Student: The target is a transcriptional repressor from Bacteria candidate phyla.

Target sequence: MAPIERLTNQKKAILDYLRSTAYHPDAYEVYEIVKKKLPQISLATVYRNLDSMAKKGLIKEIRIKPDRFNYDGIEKKHHHFKCLECGSTFNIDDDILLNFEKVNESGIVGLVDDYEVILSGICLNCQRKKK

Starting minibinder: SEEERRRRYGQRAYVLIREAKELAGGSVDFGDDDYERIFDMVAEIFEDISDDELLELMIEAVSDNPEAAAALRALLARRRQ

Predicted complex (target, then binder):
Amino acid sequence: MAPIERLTNQKKAILDYLRSTAYHPDAYEVYEIVKKKLPQISLATVYRNLDSMAKKGLIKEIRIKPDRFNYDGIEKKHHHFKCLECGSTFNIDDDILLNFEKVNESGIVGLVDDYEVILSGICLNCQRKKK
Amino acid sequence: SEEERRRRYGQRAYVLIREAKELAGGSVDFGDDDYERIFDMVAEIFEDISDDELLELMIEAVSDNPEAAAALRALLARRRQ
């Protein structure tokens, strides 16, 4: 395998793991998991890729303790609001809690992996203009 | 244990790399060879050492990269003040 493809697979394996977990692993924990998929990967390669991906904003670096970094691969979920009057879309950065228990129990779908909320209505600007 | 020392000193070495880069204003690059040499050296640590001793070993490990070595020396000098 060409060196460029190996580096791409290395970053993909690291990123896939970090985005699949809500746990914030340190670099050694990332190494242990990724090594199961890529047995030739070195600890140095893991640290270098984590540094590169954090610098590019693909992951977040968290310093919970002064002696190490922990990593967060999950981008904060954004939801959307669409104004039916002006057509503008707005990001909703707040957490939205949905209960999927009934959906999972319904027998209609399998395990829910993800969701997206799109709200529709009249934005504050359009409401103010109607006065 | 050897595995515990590798984990601990690997973590400390990475923090020291980041601190050295920050002290240098973010202009210093540690390349693939620098990371490999540092973490190969970390794997050979058999006794407890201080962060300053670890820095000295890291400086030797990256001797072929003068900018990286200089950044680590600057960090070591700051820590000894």
């Amino acid at each position: 395998m060409a060196p460029i493809e190996r580096l791409t697979n290395q970053k993909k394996a690291i990123l896939d793991y970090l985005r699949s977990t809500a746990y914030h692993p340190d670099a050694y924990e990332v190494y242990e998991i990724v090594k199961k998929k890529l047995p030739q990967i070195s600890l140095a390669t893991v640290y270098r890729n984590l540094d590169s991906m954090a610098k590019k904003g693909l992951i977040k670096e968290i310093r919970i303790k002064p002696d190490r970094f922990n990593y967060d691969g999950i981008e904060k979920k954004h939801h959307h609001f669409k104004c039916l009057e002006c057509g503008s879309t707005f990001n909703i950065d707040d957490d939205i809690l949905l209960n999927f228990e009934k959906v999972n129990e319904s027998g209609i779908v399998g395990l829910v992996d993800d969701y997206e909320v799109i709200l529709s209505g009249i934005c504050l600007n359009c409401q103010r203009k109607k006065k | 244990s050897e595995e515990e020392r590798r984990r601990r000193y690997g973590q400390r070495a990475y923090v020291l790399i980041r601190e050295a880069k920050e002290l240098a204003g973010g202009s210093v690059d540690f390349g693939d060879d620098d990371y490999e040499r540092i973490f190969d050296m970390v794997a050979e640590i058999f006794e407890d050492i201080s962060d300053d001793e670890l820095l000295e070993l890291m400086i030797e490990a990256v001797s072929d990269n003068p900018e990286a070595a200089a950044a680590l020396r600057a960090l070591l000098a700051r820590r000894r003040q």

Tutor: Every structure and effect here comes from comparing computed predictions, and none is measured.

Student: Does E3Q/K21M weaken the interaction between the binder and the target?

Tutor: Yes, it is predicted to weaken it greatly. In the starting binder, E3 hydrogen-bonds to target Y28 and K21 forms a salt bridge with target D51. With both charges removed from helix 1, the candidate has no reliable placement. Neither mutation can be blamed alone, and the starting design remains the incumbent, our best so far.

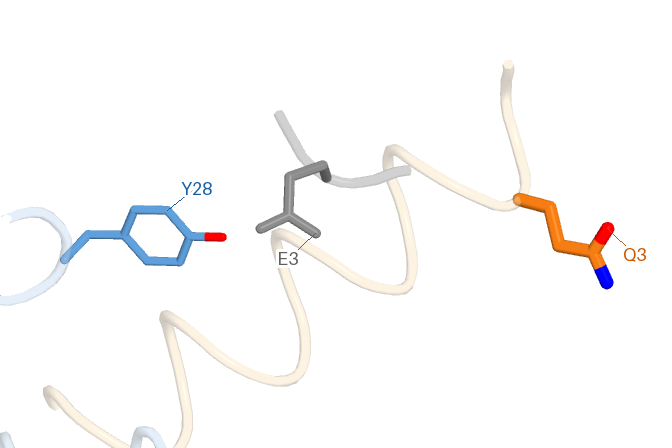
E3Q overlaid on the earlier pose near target Y28, with the old side chain gray, the new one orange and target residues blue. In every panel, a dashed line is a polar contact in that particular model; the description keeps to bonds found in a majority of the models.

Student: Would you keep R6E/D32L or drop it?

Tutor: Keep it; predicted binding improves, making it the incumbent. Binder position 6 has no steady contact before or after. In helix 2, D32 gives up its packing and salt bridge with target R48, and the leucine rests against target T45. Binder Y35 also gains contact with target A44, though two polar links elsewhere disappear. Nonpolar packing may outweigh those losses, but R6E could contribute too.

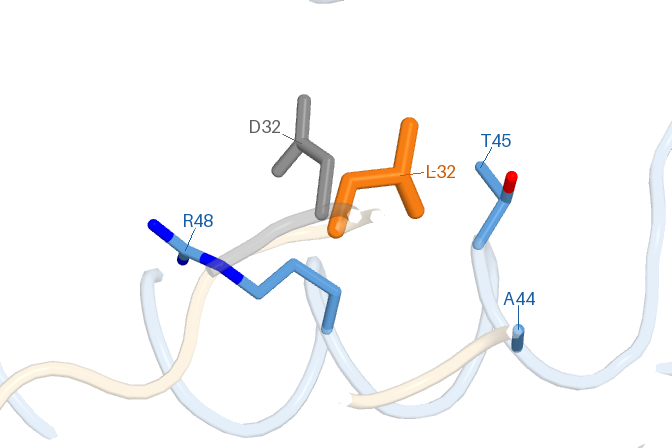
D32L beside target A44, T45 and R48.

Student: Evaluate the effect of D29E on affinity for the target.

Tutor: There is no discernible effect on predicted affinity, so the incumbent stays. Binder D29, in a loop, has no steady partner, while the longer glutamate reaches target K55. Binder R18 also regains a salt bridge to target D51. Such bridges may barely repay the cost of displacing water.

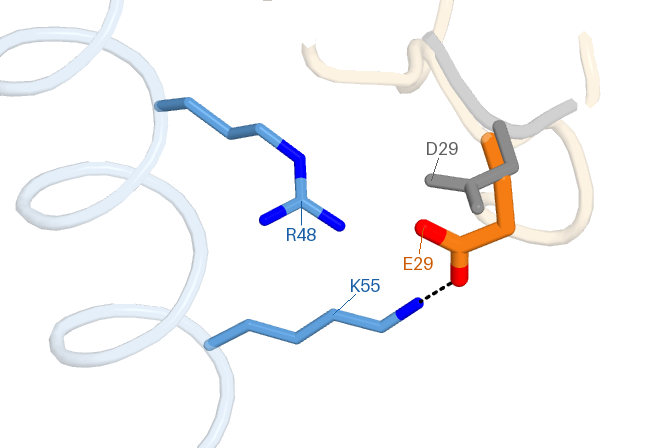
D29E with target R48 and K55.

Student: Does F30D/G31Q leave binding unchanged?

Tutor: No, modelled binding drops sharply. In the incumbent's loop, F30 makes a backbone hydrogen bond with target R48, which binder G31 just brushes. The candidate's position becomes uncertain. Losing an aromatic ring and a flexible glycine together may reshape the loop.

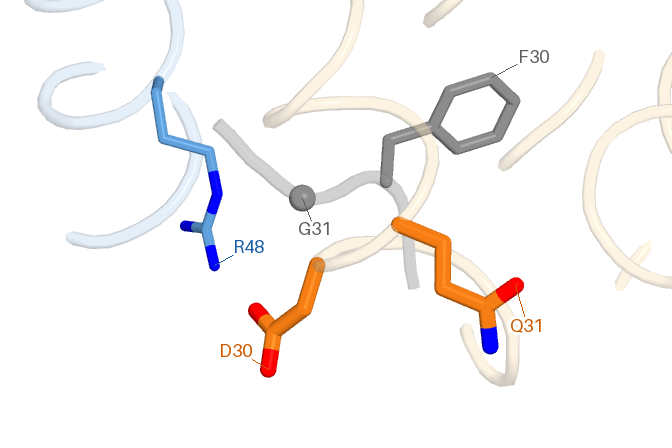
F30D/G31Q overlaid on the earlier pose near target R48.

Student: For binding to the target, is K21E an upgrade or a downgrade?

Tutor: A predicted upgrade, and the new incumbent. Binder K21 pairs with target D51, whereas glutamate pairs with target K55 on the same helix. That pairing seems to outweigh lying near the negative D51, as well as the loss of two contacts: binder V15 with target R68, and binder Y35 with target D51.

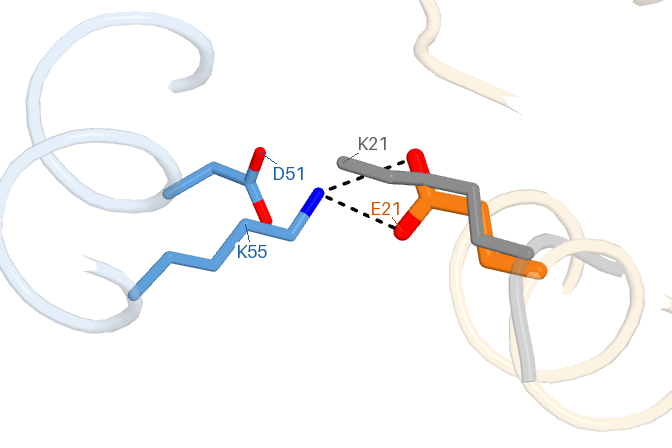
K21E beside target D51 and K55.

Student: How does R7W fare compared with the incumbent?

Tutor: It fares far worse in the prediction. Binder R7, in helix 1, lies against target Y28, and tryptophan touches target Y31 and L43 as well. Those added contacts don't explain the drop. Charge may matter, since R7 bridges to target D26 and E29 in the starting design.

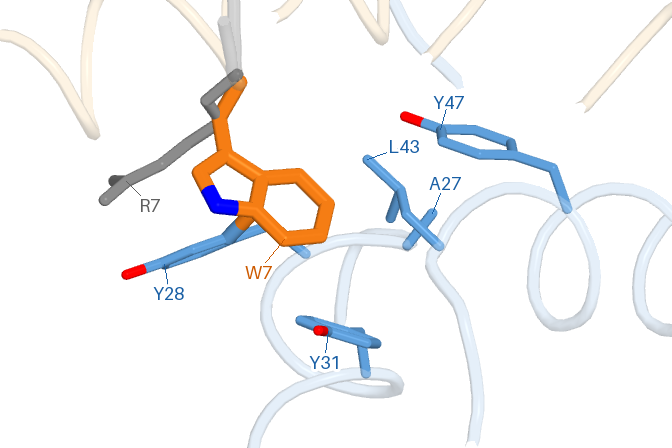
R7W among target Y28, Y31, L43 and Y47.

Student: Does Y14F weaken the interaction?

Tutor: Yes, the computed interaction weakens. Either ring at this helix 1 position nestles against target Y47, D51 and F69, but only tyrosine hydrogen-bonds to target D51 and E61. Binder R18 also ends up near the positive target K55. With the packing preserved, the missing hydroxyl is the likely cause.

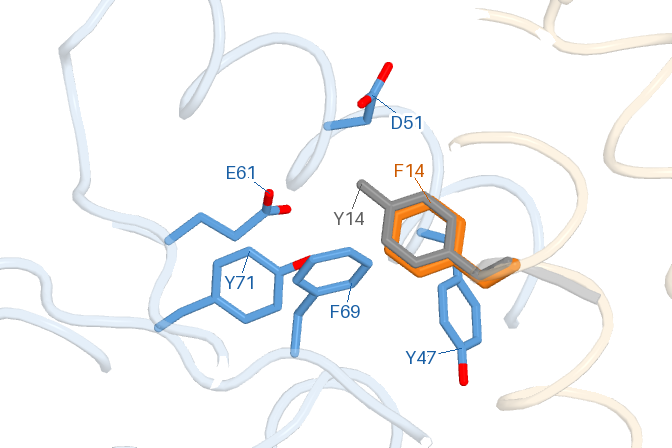
Y14F among target Y47, D51, E61 and F69.

Student: Would you keep Q11R/E19K or drop it?

Tutor: Drop it; binding is expected to suffer badly. In helix 1, binder Q11 hydrogen-bonds to target D26 and leans on target R68, while binder E19 grazes target R63. The candidate finds no dependable fit. Both mutations put positive charge near target arginines, so repulsion is plausible, though their effects can't be separated.

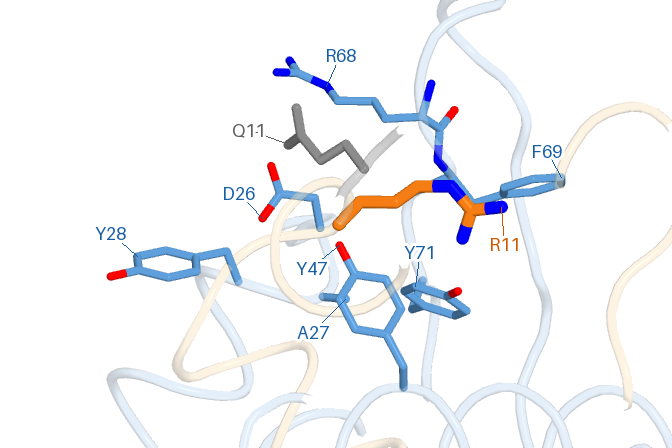
Q11R overlaid on the earlier pose near target D26, Y47 and R68.

Student: What is the effect of E21D on affinity?

Tutor: Predicted affinity decreases. Binder E21 forms a salt bridge with target K55, which aspartate, one carbon shorter, scarcely reaches. The negative charge apparently needs enough length to meet its partner.

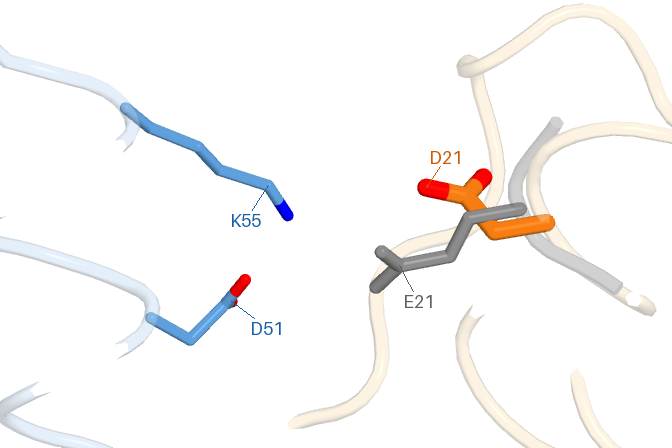
E21D beside target D51 and K55.

Student: Does L32P leave binding unchanged?

Tutor: No, predicted binding goes up, and this becomes the incumbent. Binder L32 by now rests against target R48, as does the proline. Elsewhere, binder E6 gains packing with target L43, and binder Q11 and E36 gain hydrogen bonds to target Y47 and S42, respectively. Binder F30 loses its backbone bond to target R48. Proline may stiffen the start of helix 2 in a way that seats the binder better.

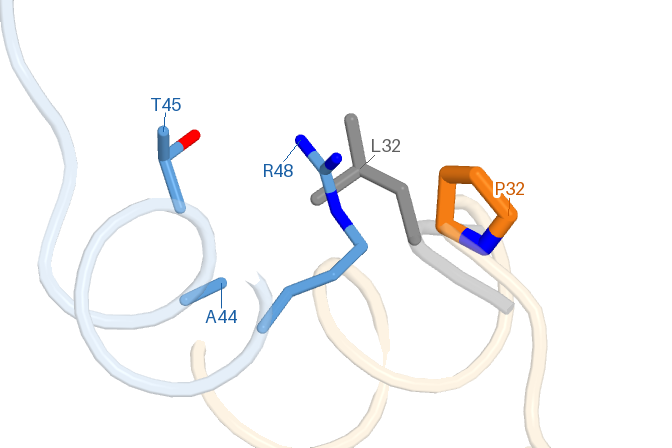
L32P beside target A44, T45 and R48.

Student: Is V42I an upgrade or a downgrade?

Tutor: A downgrade, as modelled. Neither residue at this helix 2 position makes steady contact with the target, and binder R18 even gains a salt bridge to target D51. The contacts leave this result unexplained.

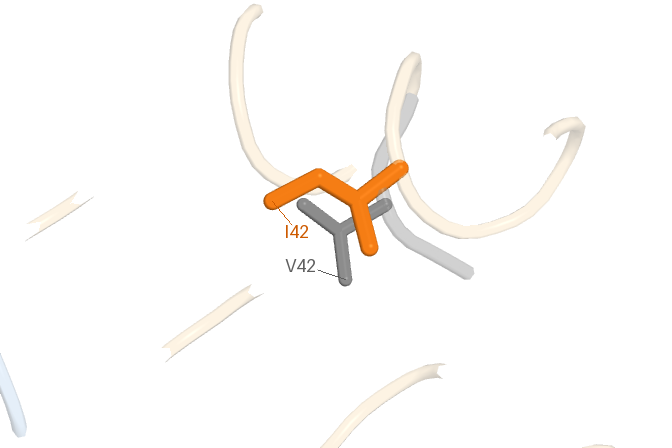
V42I, with no target residue close enough to draw.

Student: How does Y35D fare against the target compared with the incumbent?

Tutor: It is predicted to fare far worse. Binder Y35, in helix 2, lies against target Y47 and R48, and with aspartate no trustworthy arrangement emerges. A short, charged side chain probably cannot replace that broad ring.

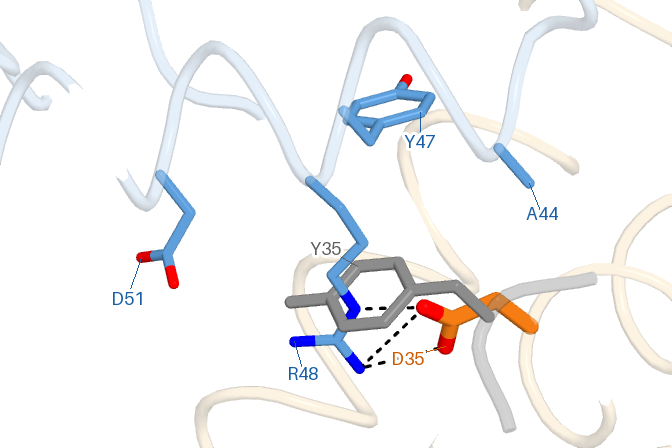
Y35D with target A44, Y47, R48 and D51.

Student: Does R12H/R18A/F39Y weaken the interaction?

Tutor: Yes, severely, according to the prediction. Binder R12 only skims target D67, but binder R18 bridges to target E61 and lies against target F69. Binder F39 fits against target L43, A44 and Y47. The candidate cannot be placed with confidence. Removing the bridge or adding a hydroxyl to a largely nonpolar patch could each hurt, but no mutation is isolated.

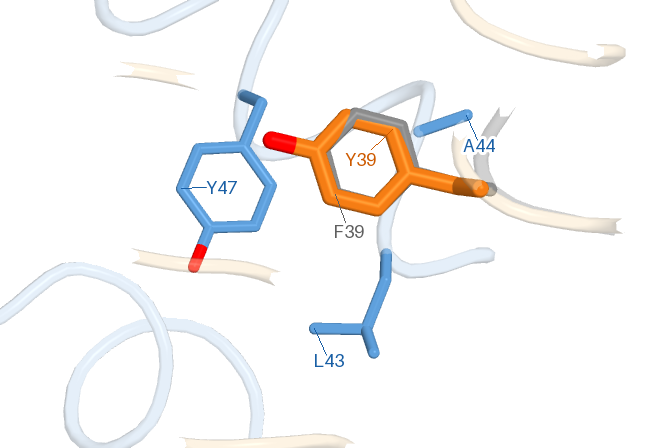
F39Y beside target L43, A44 and Y47.

Student: Would you keep E3P/V15A/I17R or drop it?

Tutor: Keep it as the new incumbent; computed binding improves. All three sit in helix 1. Proline removes binder E3's negative charge near target E32 and lightly touches target Y28. Alanine keeps binder V15's contact with target D67 but loses target F69. Binder I17 has no steady partner, whereas arginine bridges to target D51, despite the positive target K55 nearby.

Binder R18 and Y35 also gain polar links to target D51, while binder Q11 and R18 lose some packing. The network around D51 may explain the gain, but the credit belongs to the set.

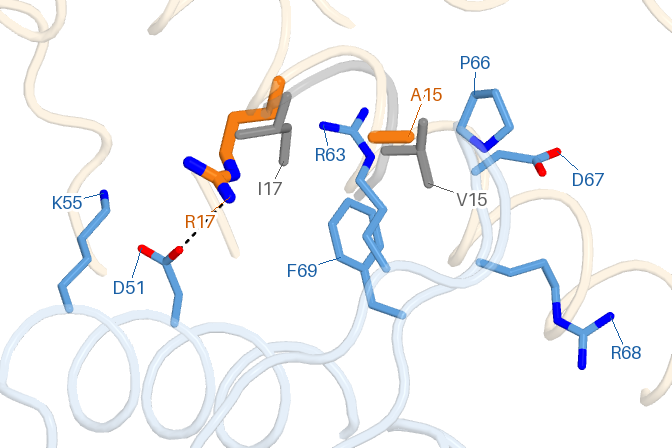
V15A/I17R with target D51, K55, D67 and F69.

Student: Evaluate the effect of Y35D on this incumbent's affinity.

Tutor: Modelled affinity decreases. This time the aspartate forms a salt bridge with target R48, but the tyrosine's packing against target Y47 and R48 is gone, along with its hydrogen bond to target D51. Binder R17 and R18 lose their bridges to D51 too, suggesting that the tyrosine supports that network.

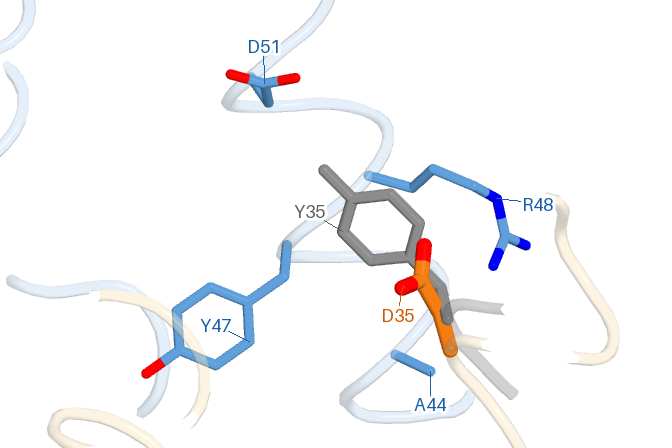
Y35D near target A44, Y47, R48 and D51.

Student: Does Y35M leave binding unchanged?

Tutor: No, predicted binding falls steeply, with no convincing placement for the candidate. Methionine is nonpolar, but lacks the ring that meets target Y47 and R48 and the hydroxyl that can bond to target D51. Hydrophobicity alone seems insufficient here.

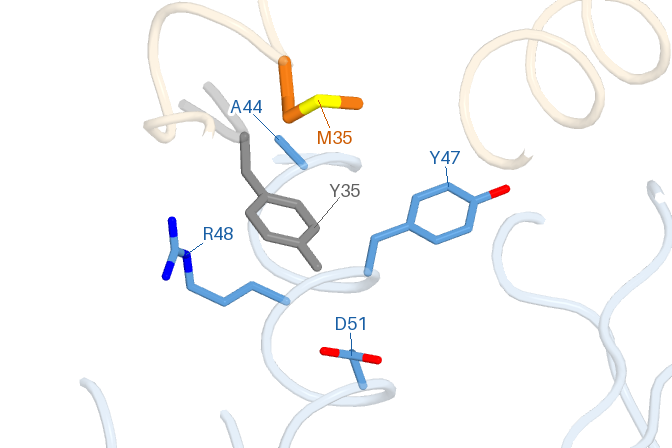
Y35M near target A44, Y47, R48 and D51.

Student: Which design is best overall?

Tutor: The incumbent carrying E3P/R6E/V15A/I17R/K21E/D32P. It is predicted to bind far better than the start, with a confidently modelled interface.

Its sequence: SEPERERRYGQRAYALRREAEELAGGSVDFGPDDYERIFDMVAEIFEDISDDELLELMIEAVSDNPEAAAALRALLARRRQ

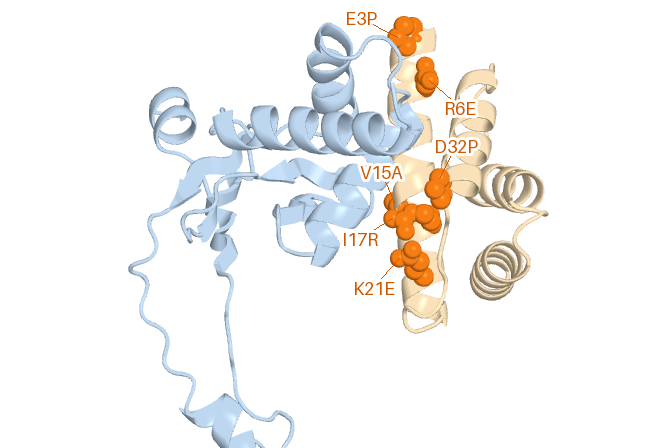
The whole final complex, with the target pale blue, the binder pale orange and side chains that differ from the start as orange spheres.

Student: What does this target want from a binder?

Tutor: The predictions favor aromatic side chains around target Y47: tyrosines at binder positions 14 and 35, which both hydrogen-bond to target D51, and binder F39, which also covers target L43 and A44.

Around these, they favor matched polar partners. Binder R7 pairs with target D26 and E29, and the neutral binder Q11 bonds to target D26 and Y47. Binder R17 and R18 meet target D51, with R18 also reaching target E61, and binder E21 is long enough to reach target K55. In helix 2, binder P32 rests against target R48, and binder E36 bonds to target S42 and T45.

They disfavor removing the hydroxyl of binder Y14, replacing its Y35 with aspartate or methionine, shortening its E21, or introducing R7W or V42I. Changing the binder's F30 and G31 together is also costly. An added contact or salt bridge does not by itself improve predicted binding, so weigh it against what the mutation takes away.